Mutations in an antibody Fv against a DUF1233 family excisionase

The target was the DUF1233 family excisionase from Alkalinema sp. RU_4_3.

Target sequence: MNRDLMRGSEVRALLGISKKTLQRYRDDDWHEGIHYFKPKQQCYYNRPLIEDWIRNHGSDPAAHQRAMEAWLKANQTQKRSRG

Starting Fv, numbered sequentially along its heavy (H:) and light (L:) chains: VH: EVQLVESGGGLVQPGGSLRLSCAASGFDLSIIGAHWVRQAPGKGLEWVGWIQPIIGGTDYADSVKGRFTISADTSKNTAYLQMNSLRAEDTAVYYCARYGPGFKYWGQGTLVTVSS VL: DIQMTQSPSSLSASVGDRVTITCRASQDISSFLAWYQQKPGKAPKLLIYSASSLRSGVPSRFSGSGSGTDFTLTISSLQPEDFATYYCQQYERQPFTFGQGTKVEIK

Here is the predicted structure of the unmutated complex.
């Protein structure tokens, strides 16, 4: 199940935002390799971390940073085991 | 093109009220929210409070809790700071700011002077 | 509330000097610390977030380090445009709190 990955249209629908606003979030708020990925020039988005960002970025930005770090740790271990 | 513009500052007597506005452009205030930060003349920065409409989130510093209320009109992409029971120590430049991470964008500030 | 204490309160330095400003938190804030520059009559400007991450567009002579309770902002080669007041700010938890500021004056 790849429910954890979204395309740009799904993110725009989730947040009710334009393509231009989505680009600004990539540029200003989100990190490539964490919130979104660009394999072969197409953007895919990390649903769990974007949902956590909505919830926490204003009220508890430390919690969101911990969530990013936890995701990286889990997926760095997963990447190495695939390699 | 991210902009935050504060307005509504002025001179008010102790015990009075003012409402400040923060007009936002270049982002969706409902999703991102806004913070209020103030700076007394010649002094440091103090976080006042925050609103994030999409989650129904608000919170306030203890120094203003019960006297200040933060609200938003998402159709106008504008946040408000309603200040009641004003005191001399509330005299400050009031900024609205966009967080994420750190306060990346600030308005120019609006001065509130509370004086007899 | 988490108190943030900056040192020194002010300093004077020459163009080209290495300048170091410290910030101490009253409780462990991990790396949830930002640094701001503020010039007279202007809003603060974010320099560094997450203790050491440089905001895009900020000159590389600025750097941050530290974790836990002790943090440092360094300007490796002071420039005339760097005279300003610098603030640290914790975001481990609300209420977010700032240090009292460090004024840097150019000789």
């Amino acid at each position: 199940m790849n429910r954890d990955l979204m395309r740009g249209s799904e993110v725009r629908a989730l947040l009710g935002i334009s393509k231009k606003t989505l680009q600004r979030y990539r540029d200003d708020d989100w990190h490539e390799g964490i919130h979104y990925f660009k394999p072969k020039q197409q953007c895919y988005y990390n649903r769990p971390l974007i949902e956590d960002w909505i919830r926490n970025h204003g009220s508890d930005p430390a919690a969101h940073q911990r969530a990013m770090e936890a995701w990286l740790k889990a997926n760095q271990t997963q990447k190495r085991s695939r390699g | 093109e991210v902009q935050l513009v504060e307005s509504g500052g002025g001179l008010v007597q102790p015990g009075g009220s003012l409402r400040l506005s923060c007009a936002a452009s270049g982002f969706d205030l409902s999703i991102i929210g806004a913070h209020w930060v103030r700076q007394a003349p010649g002094k440091g920065l103090e976080w006042v409070g925050w609103i994030q409409p999409i989650i129904g989130g608000t919170d306030y510093a203890d120094s203003v809790k019960g006297r200040f209320t933060i609200s938003a009109d998402t159709s106008k992409n504008t946040a408000y700071l309603q200040m009641n029971s004003l005191r001399a120590e509330d005299t400050a430049v009031y900024y609205c700011a966009r967080y994420g991470p750190g306060f990346k964008y600030w308005g120019q500030g609006t001065l509130v002077t509370v004086s007899s | 509330d988490i108190q943030m204490t900056q040192s020194p309160s002010s300093l004077s330095a020459s163009v080209g000097d290495r300048v170091t400003i410290t910030c101490r938190a009253s409780q462990d804030i991990s790396s949830f610390l930002a640094w701001y520059q503020q010039k007279p009559g202007k809003a603060p400007k974010l320099l560094i977030y997450s203790a050491s991450s440089l905001r895009s567009g900020v000159p590389s002579r600025f750097s941050g380090s530290g974790s836990g309770t002790d943090f440092t902002l360094t300007i490796s080669s002071l420039q005339p445009e760097d005279f300003a007041t610098y603030y640290c700010q914790q975001y481990e938890r609300q209420p977010f709190t700032f240090g009292q500021g460090t004024k840097v004056e150019i000789k």

All structures and outcomes here were computed, and none has been tested by experiment.

Introducing L:S50G into the starting design left its predicted affinity about the same. L:Ser50 in CDR-L2 had hydrogen-bonded to the target's Gln65, whereas glycine made no steady contact, so that bond seemed to contribute little. The starting design remained the baseline.

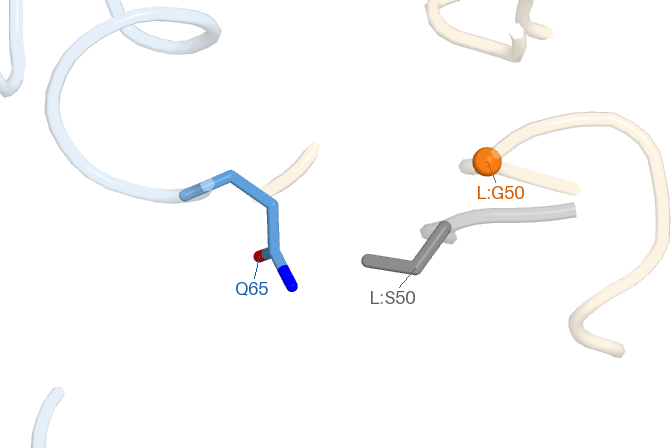
L:S50G near the target's Gln65, with the old side chain in gray, the new one in orange and target residues in blue. Here and below, any dashes link polar atoms that lie close in one sampled model; the text counts only contacts that most of the models share.

Upon H:I32Y/H:G100D/L:S53T, the complex was predicted to form less readily. H:Ile32 in CDR-H1 had rested against the target's Tyr25, Trp53 and His57. H:Gly100 in CDR-H3 had only grazed the target's Asp28 and Asp29, and L:Ser53 in CDR-L2 had no steady partner. The variant could not be placed reliably on the target, leaving the cause open, and it was dropped.

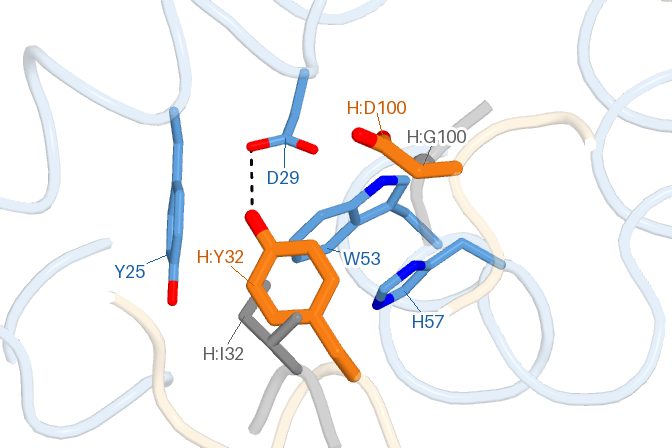
H:I32Y and H:G100D with the target's Tyr25, Asp29, Trp53 and His57.

With H:I54L, the binder was expected to bind about as tightly. H:Ile54 in CDR-H2 had leaned on the target's own Ile54, which leucine only brushed. A snug fit here appeared to matter little, and the baseline stood.

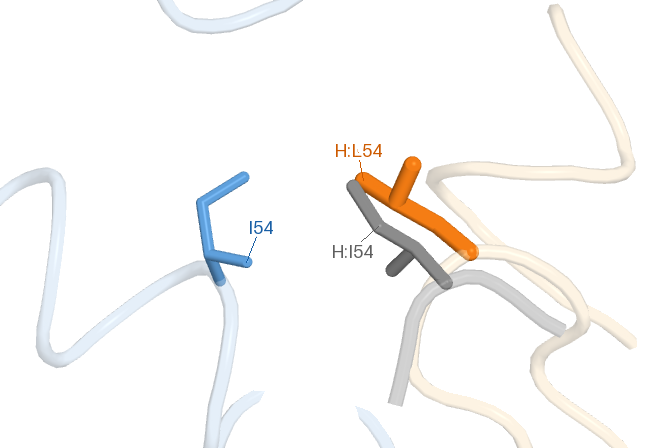
H:I54L beside the target's Ile54.

Introducing H:Q52K raised the predicted affinity. H:Gln52 in CDR-H2 had hydrogen-bonded to the target's Ile54 backbone and to His57, whereas lysine bonded to the backbone of Ile54, Arg55 and His57. A target helix ends here, and its exposed carbonyl oxygens probably suited a positively charged donor. Nearby, H:Asp28 gained a backbone hydrogen bond with the target's Tyr25, and H:Tyr99 one with His57, while H:Ile31 lost its bond to His57. The variant became the baseline.

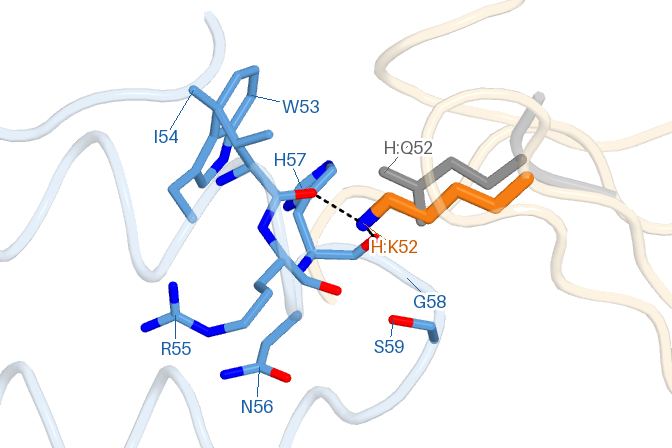
H:Q52K with the target's Trp53 through Ser59.

Upon H:D28K/H:I32P/H:G100L, the complex was predicted to form far less readily. The mutations replaced H:Asp28 in CDR-H1, which had the backbone bond to the target's Tyr25, along with the well-packed H:Ile32 and the lightly touching H:Gly100. No reliable binding arrangement emerged. Proline may have distorted CDR-H1, but its effect was not separated from the others. The variant was discarded.

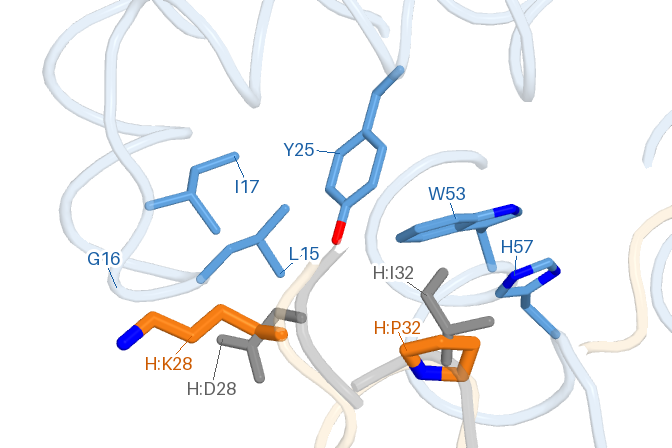
H:D28K and H:I32P with the target's Leu15, Gly16, Ile17, Tyr25, Trp53 and His57.

With H:G100A/L:F32Y/L:E92H, the binder was expected to bind less tightly. H:Ala100 kept glycine's glancing contacts, and L:Tyr32 in CDR-L1 lay against the target's Ala62 and Gln65 as phenylalanine had. L:His92 in CDR-L3 lost glutamate's faint contact with the target's Arg66, while H:Lys104 gained a salt bridge to the target's Asp28. Removing a negative charge near arginine may have hurt, but these small shifts did not clearly explain the result. The baseline was retained.

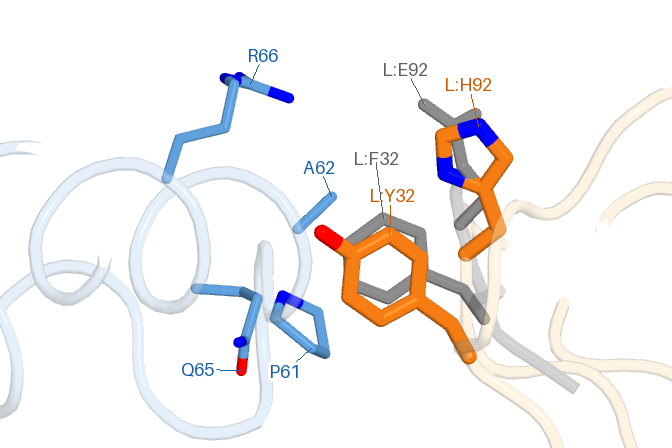
L:F32Y and L:E92H with the target's Pro61, Ala62, Gln65 and Arg66.

Introducing H:Y99L increased the predicted affinity. H:Tyr99 in CDR-H3 had touched the target's His57, Gly58 and Pro61, with a backbone hydrogen bond to His57. Leucine gave up His57 and settled against Gly58, Ser59 and Pro61, suggesting that a smaller nonpolar side chain fitted this loop better. L:Phe32 also reached the target's Arg66, while L:Phe96 lost its packing with Pro61 and H:Asp28 its bond to Tyr25. The mutation was carried forward.

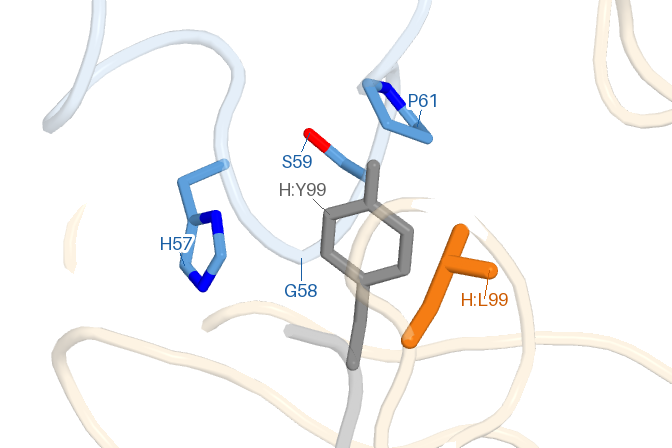
H:Y99L with the target's His57, Gly58, Ser59 and Pro61.

Upon H:I32K/L:F96Y, the complex was predicted to form more readily. H:Lys32 kept isoleucine's contacts with the target's Trp53 and His57, reached Tyr25, and formed a salt bridge with Asp29, which H:Arg98 gave up. Lysine can lay its hydrocarbon stem along aromatic rings while offering its charge to an acid beyond them. In CDR-L3, L:Phe96 had only skimmed the target's Ser59, whereas tyrosine's hydroxyl bonded to that residue's backbone. Either mutation could have helped, and both entered the baseline.

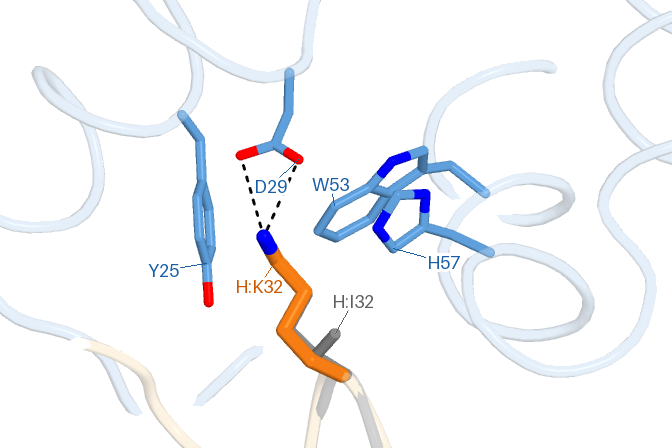
H:I32K with the target's Tyr25, Asp29, Trp53 and His57.

With L:S53T alone, the binder was expected to bind just about as tightly. Neither serine nor threonine at this CDR-L2 position made steady contact with the target, and the baseline was unchanged.

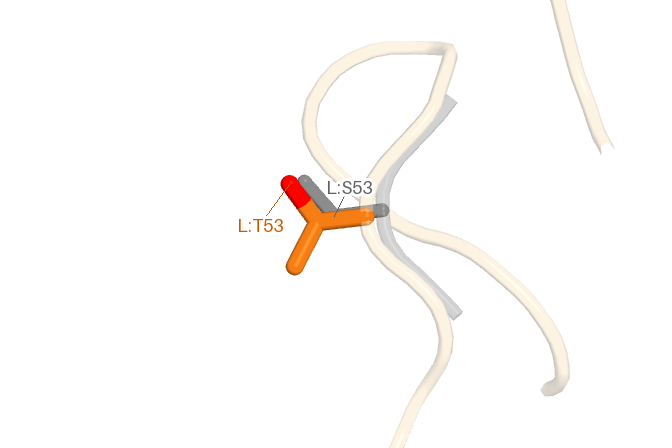
L:S53T, with no target residue close enough to be drawn.

Introducing H:I31L/H:L99I/L:F32M lowered the predicted affinity sharply. H:Ile31 in CDR-H1 had nestled against the target's Leu15, Tyr25 and Trp53, and leucine lost Leu15. H:Ile99 and L:Met32 kept their predecessors' partners. Elsewhere, H:Lys32 came away from the target's Tyr25, H:Ile54 from its Ile54 and H:Ile55 from its Arg55. The heavy chain seemed to sit less snugly, though no single mutation could be blamed. The variant was set aside.

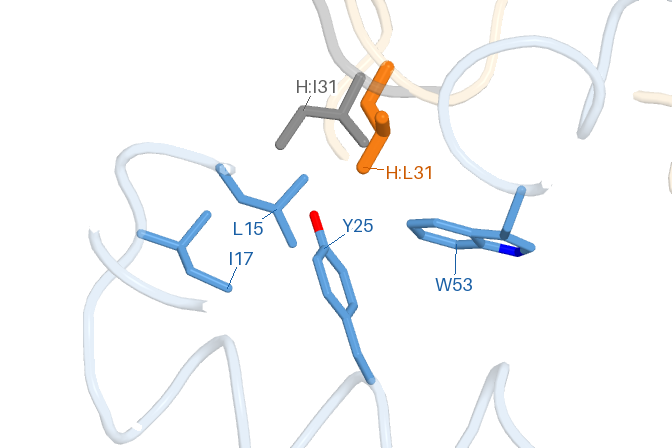
H:I31L with the target's Leu15, Ile17, Tyr25 and Trp53.

Upon H:G100D alone, the complex was predicted to form about as readily. Glycine had only brushed the target's Pro61, and aspartate made no steady contact. The baseline stayed. With both this mutation and L:S53T tolerated singly, H:I32Y became the likeliest cause of their joint setback, although the baseline had changed since then.

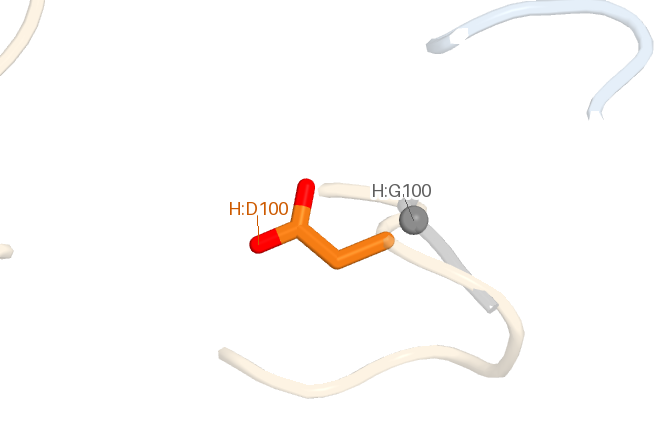
H:G100D, with no target residue near enough to show.

With H:K104Q, the binder was expected to bind about as tightly. Neither residue at this CDR-H3 position engaged the target steadily. L:Glu92 moved against the target's Arg66 without evident benefit, and the mutation was not kept.

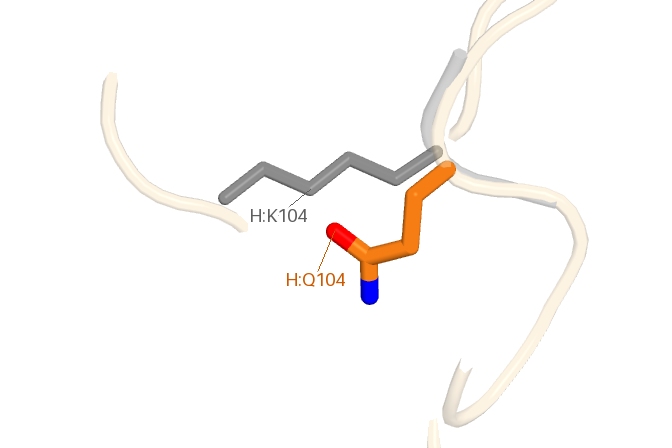
H:K104Q, with no target residue within drawing range.

Introducing H:I31L alone reduced the predicted affinity. Leucine kept the target's Tyr25 and Trp53 but traded Leu15 for Ile54, and H:Ile54 and H:Ile55 again lost their packing. Isoleucine's branch close to the backbone apparently suited this hydrophobic patch better. The mutation, which probably explained part of the larger drop seen with H:L99I/L:F32M, was rejected.

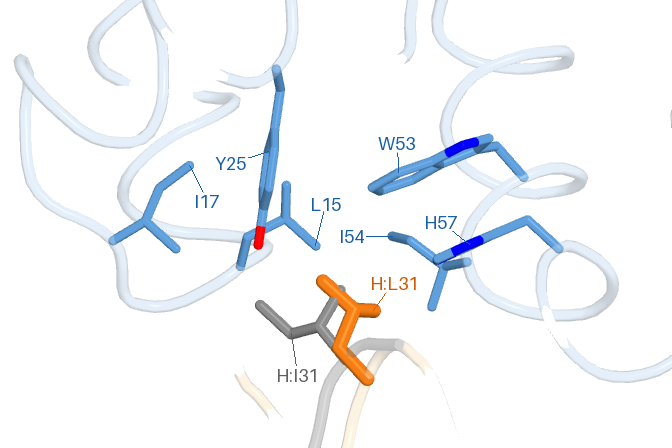
H:I31L with the target's Leu15, Ile17, Tyr25, Trp53, Ile54 and His57.

Upon L:Y96W, the complex was predicted to form less readily. Tryptophan lay against the target's Pro61 but lost tyrosine's hydrogen bond to the Ser59 backbone, and H:Ile55 slipped off the target's Arg55. The hydroxyl appeared to be worth more than a larger ring, and tyrosine stayed.

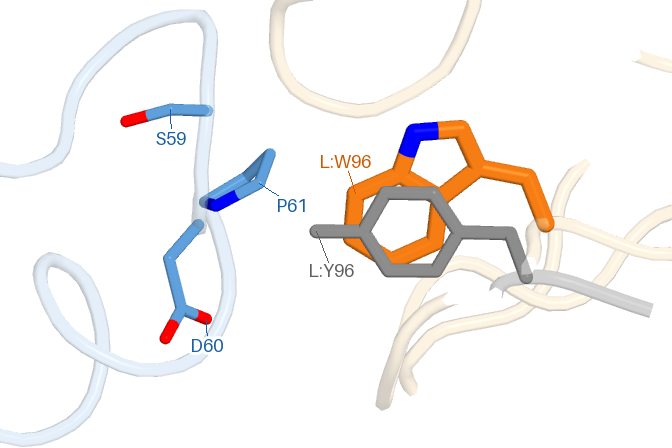
L:Y96W with the target's Ser59, Asp60 and Pro61.

With H:D28I/H:G100D/H:P101Q, the binder was expected to bind more tightly. H:Asp28 had grazed the target's Tyr25, and isoleucine also brushed Ile17 and Thr21. In CDR-H3, H:Asp100 lightly touched the target's His57 as well as Pro61, while H:Gln101 skimmed Gln65 where proline had skimmed Pro61. L:Phe32 lost the target's Arg66. Such light contacts did not explain the gain well. Since H:G100D had been neutral alone, the other mutations or the combination were probably responsible. All three were kept.

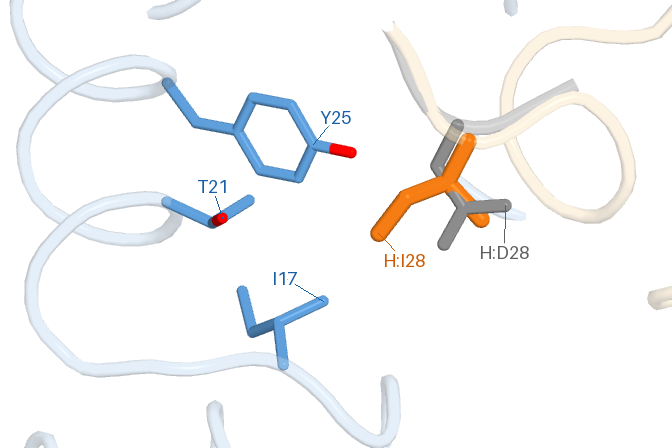
H:D28I with the target's Ile17, Thr21 and Tyr25.

That variant was the best overall and was predicted to bind far better than the starting design, with a confidently modelled interface. It carried H:D28I/H:I32K/H:Q52K/H:Y99L/H:G100D/H:P101Q/L:F96Y.

Final sequence: VH: EVQLVESGGGLVQPGGSLRLSCAASGFILSIKGAHWVRQAPGKGLEWVGWIKPIIGGTDYADSVKGRFTISADTSKNTAYLQMNSLRAEDTAVYYCARLDQGFKYWGQGTLVTVSS VL: DIQMTQSPSSLSASVGDRVTITCRASQDISSFLAWYQQKPGKAPKLLIYSASSLRSGVPSRFSGSGSGTDFTLTISSLQPEDFATYYCQQYERQPYTFGQGTKVEIK

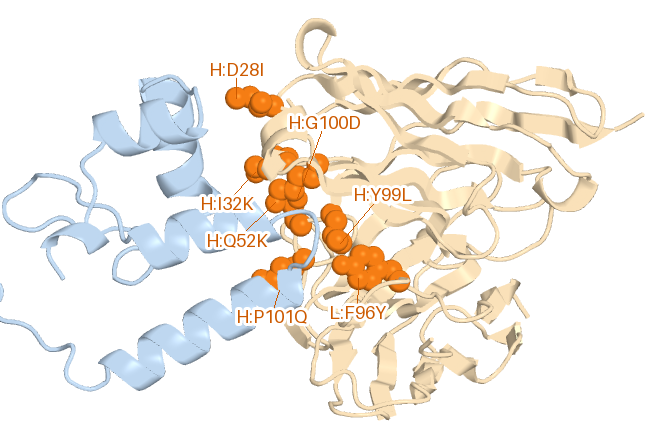
The final complex, with the target in pale blue, the binder in pale orange and the side chains that differ from the start as orange spheres.

The predictions favored a binder that gripped the target from Trp53 to Pro61 with well-placed hydrogen-bond donors and fitted nonpolar groups. H:Lys52 served the backbone at the helix end, L:Tyr96 served the Ser59 backbone, and H:Leu99 covered Gly58 and Pro61. H:Ile31 suited the target's Leu15 and Trp53, while H:Lys32, tested only together with L:F96Y, spanned the aromatic patch to reach Asp29. The final model also kept L:Phe32 against the target's Ala62 and Gln65, and L:Glu92 paired with Arg66.

L:Ser50, L:Ser53, H:Ile54, H:Gly100 and H:Lys104 each tolerated the substitution tried alone. The predictions argued against leucine in place of H:Ile31 and tryptophan in place of L:Tyr96 and, less certainly because they appeared only in combinations, against tyrosine or proline at heavy-chain position 32.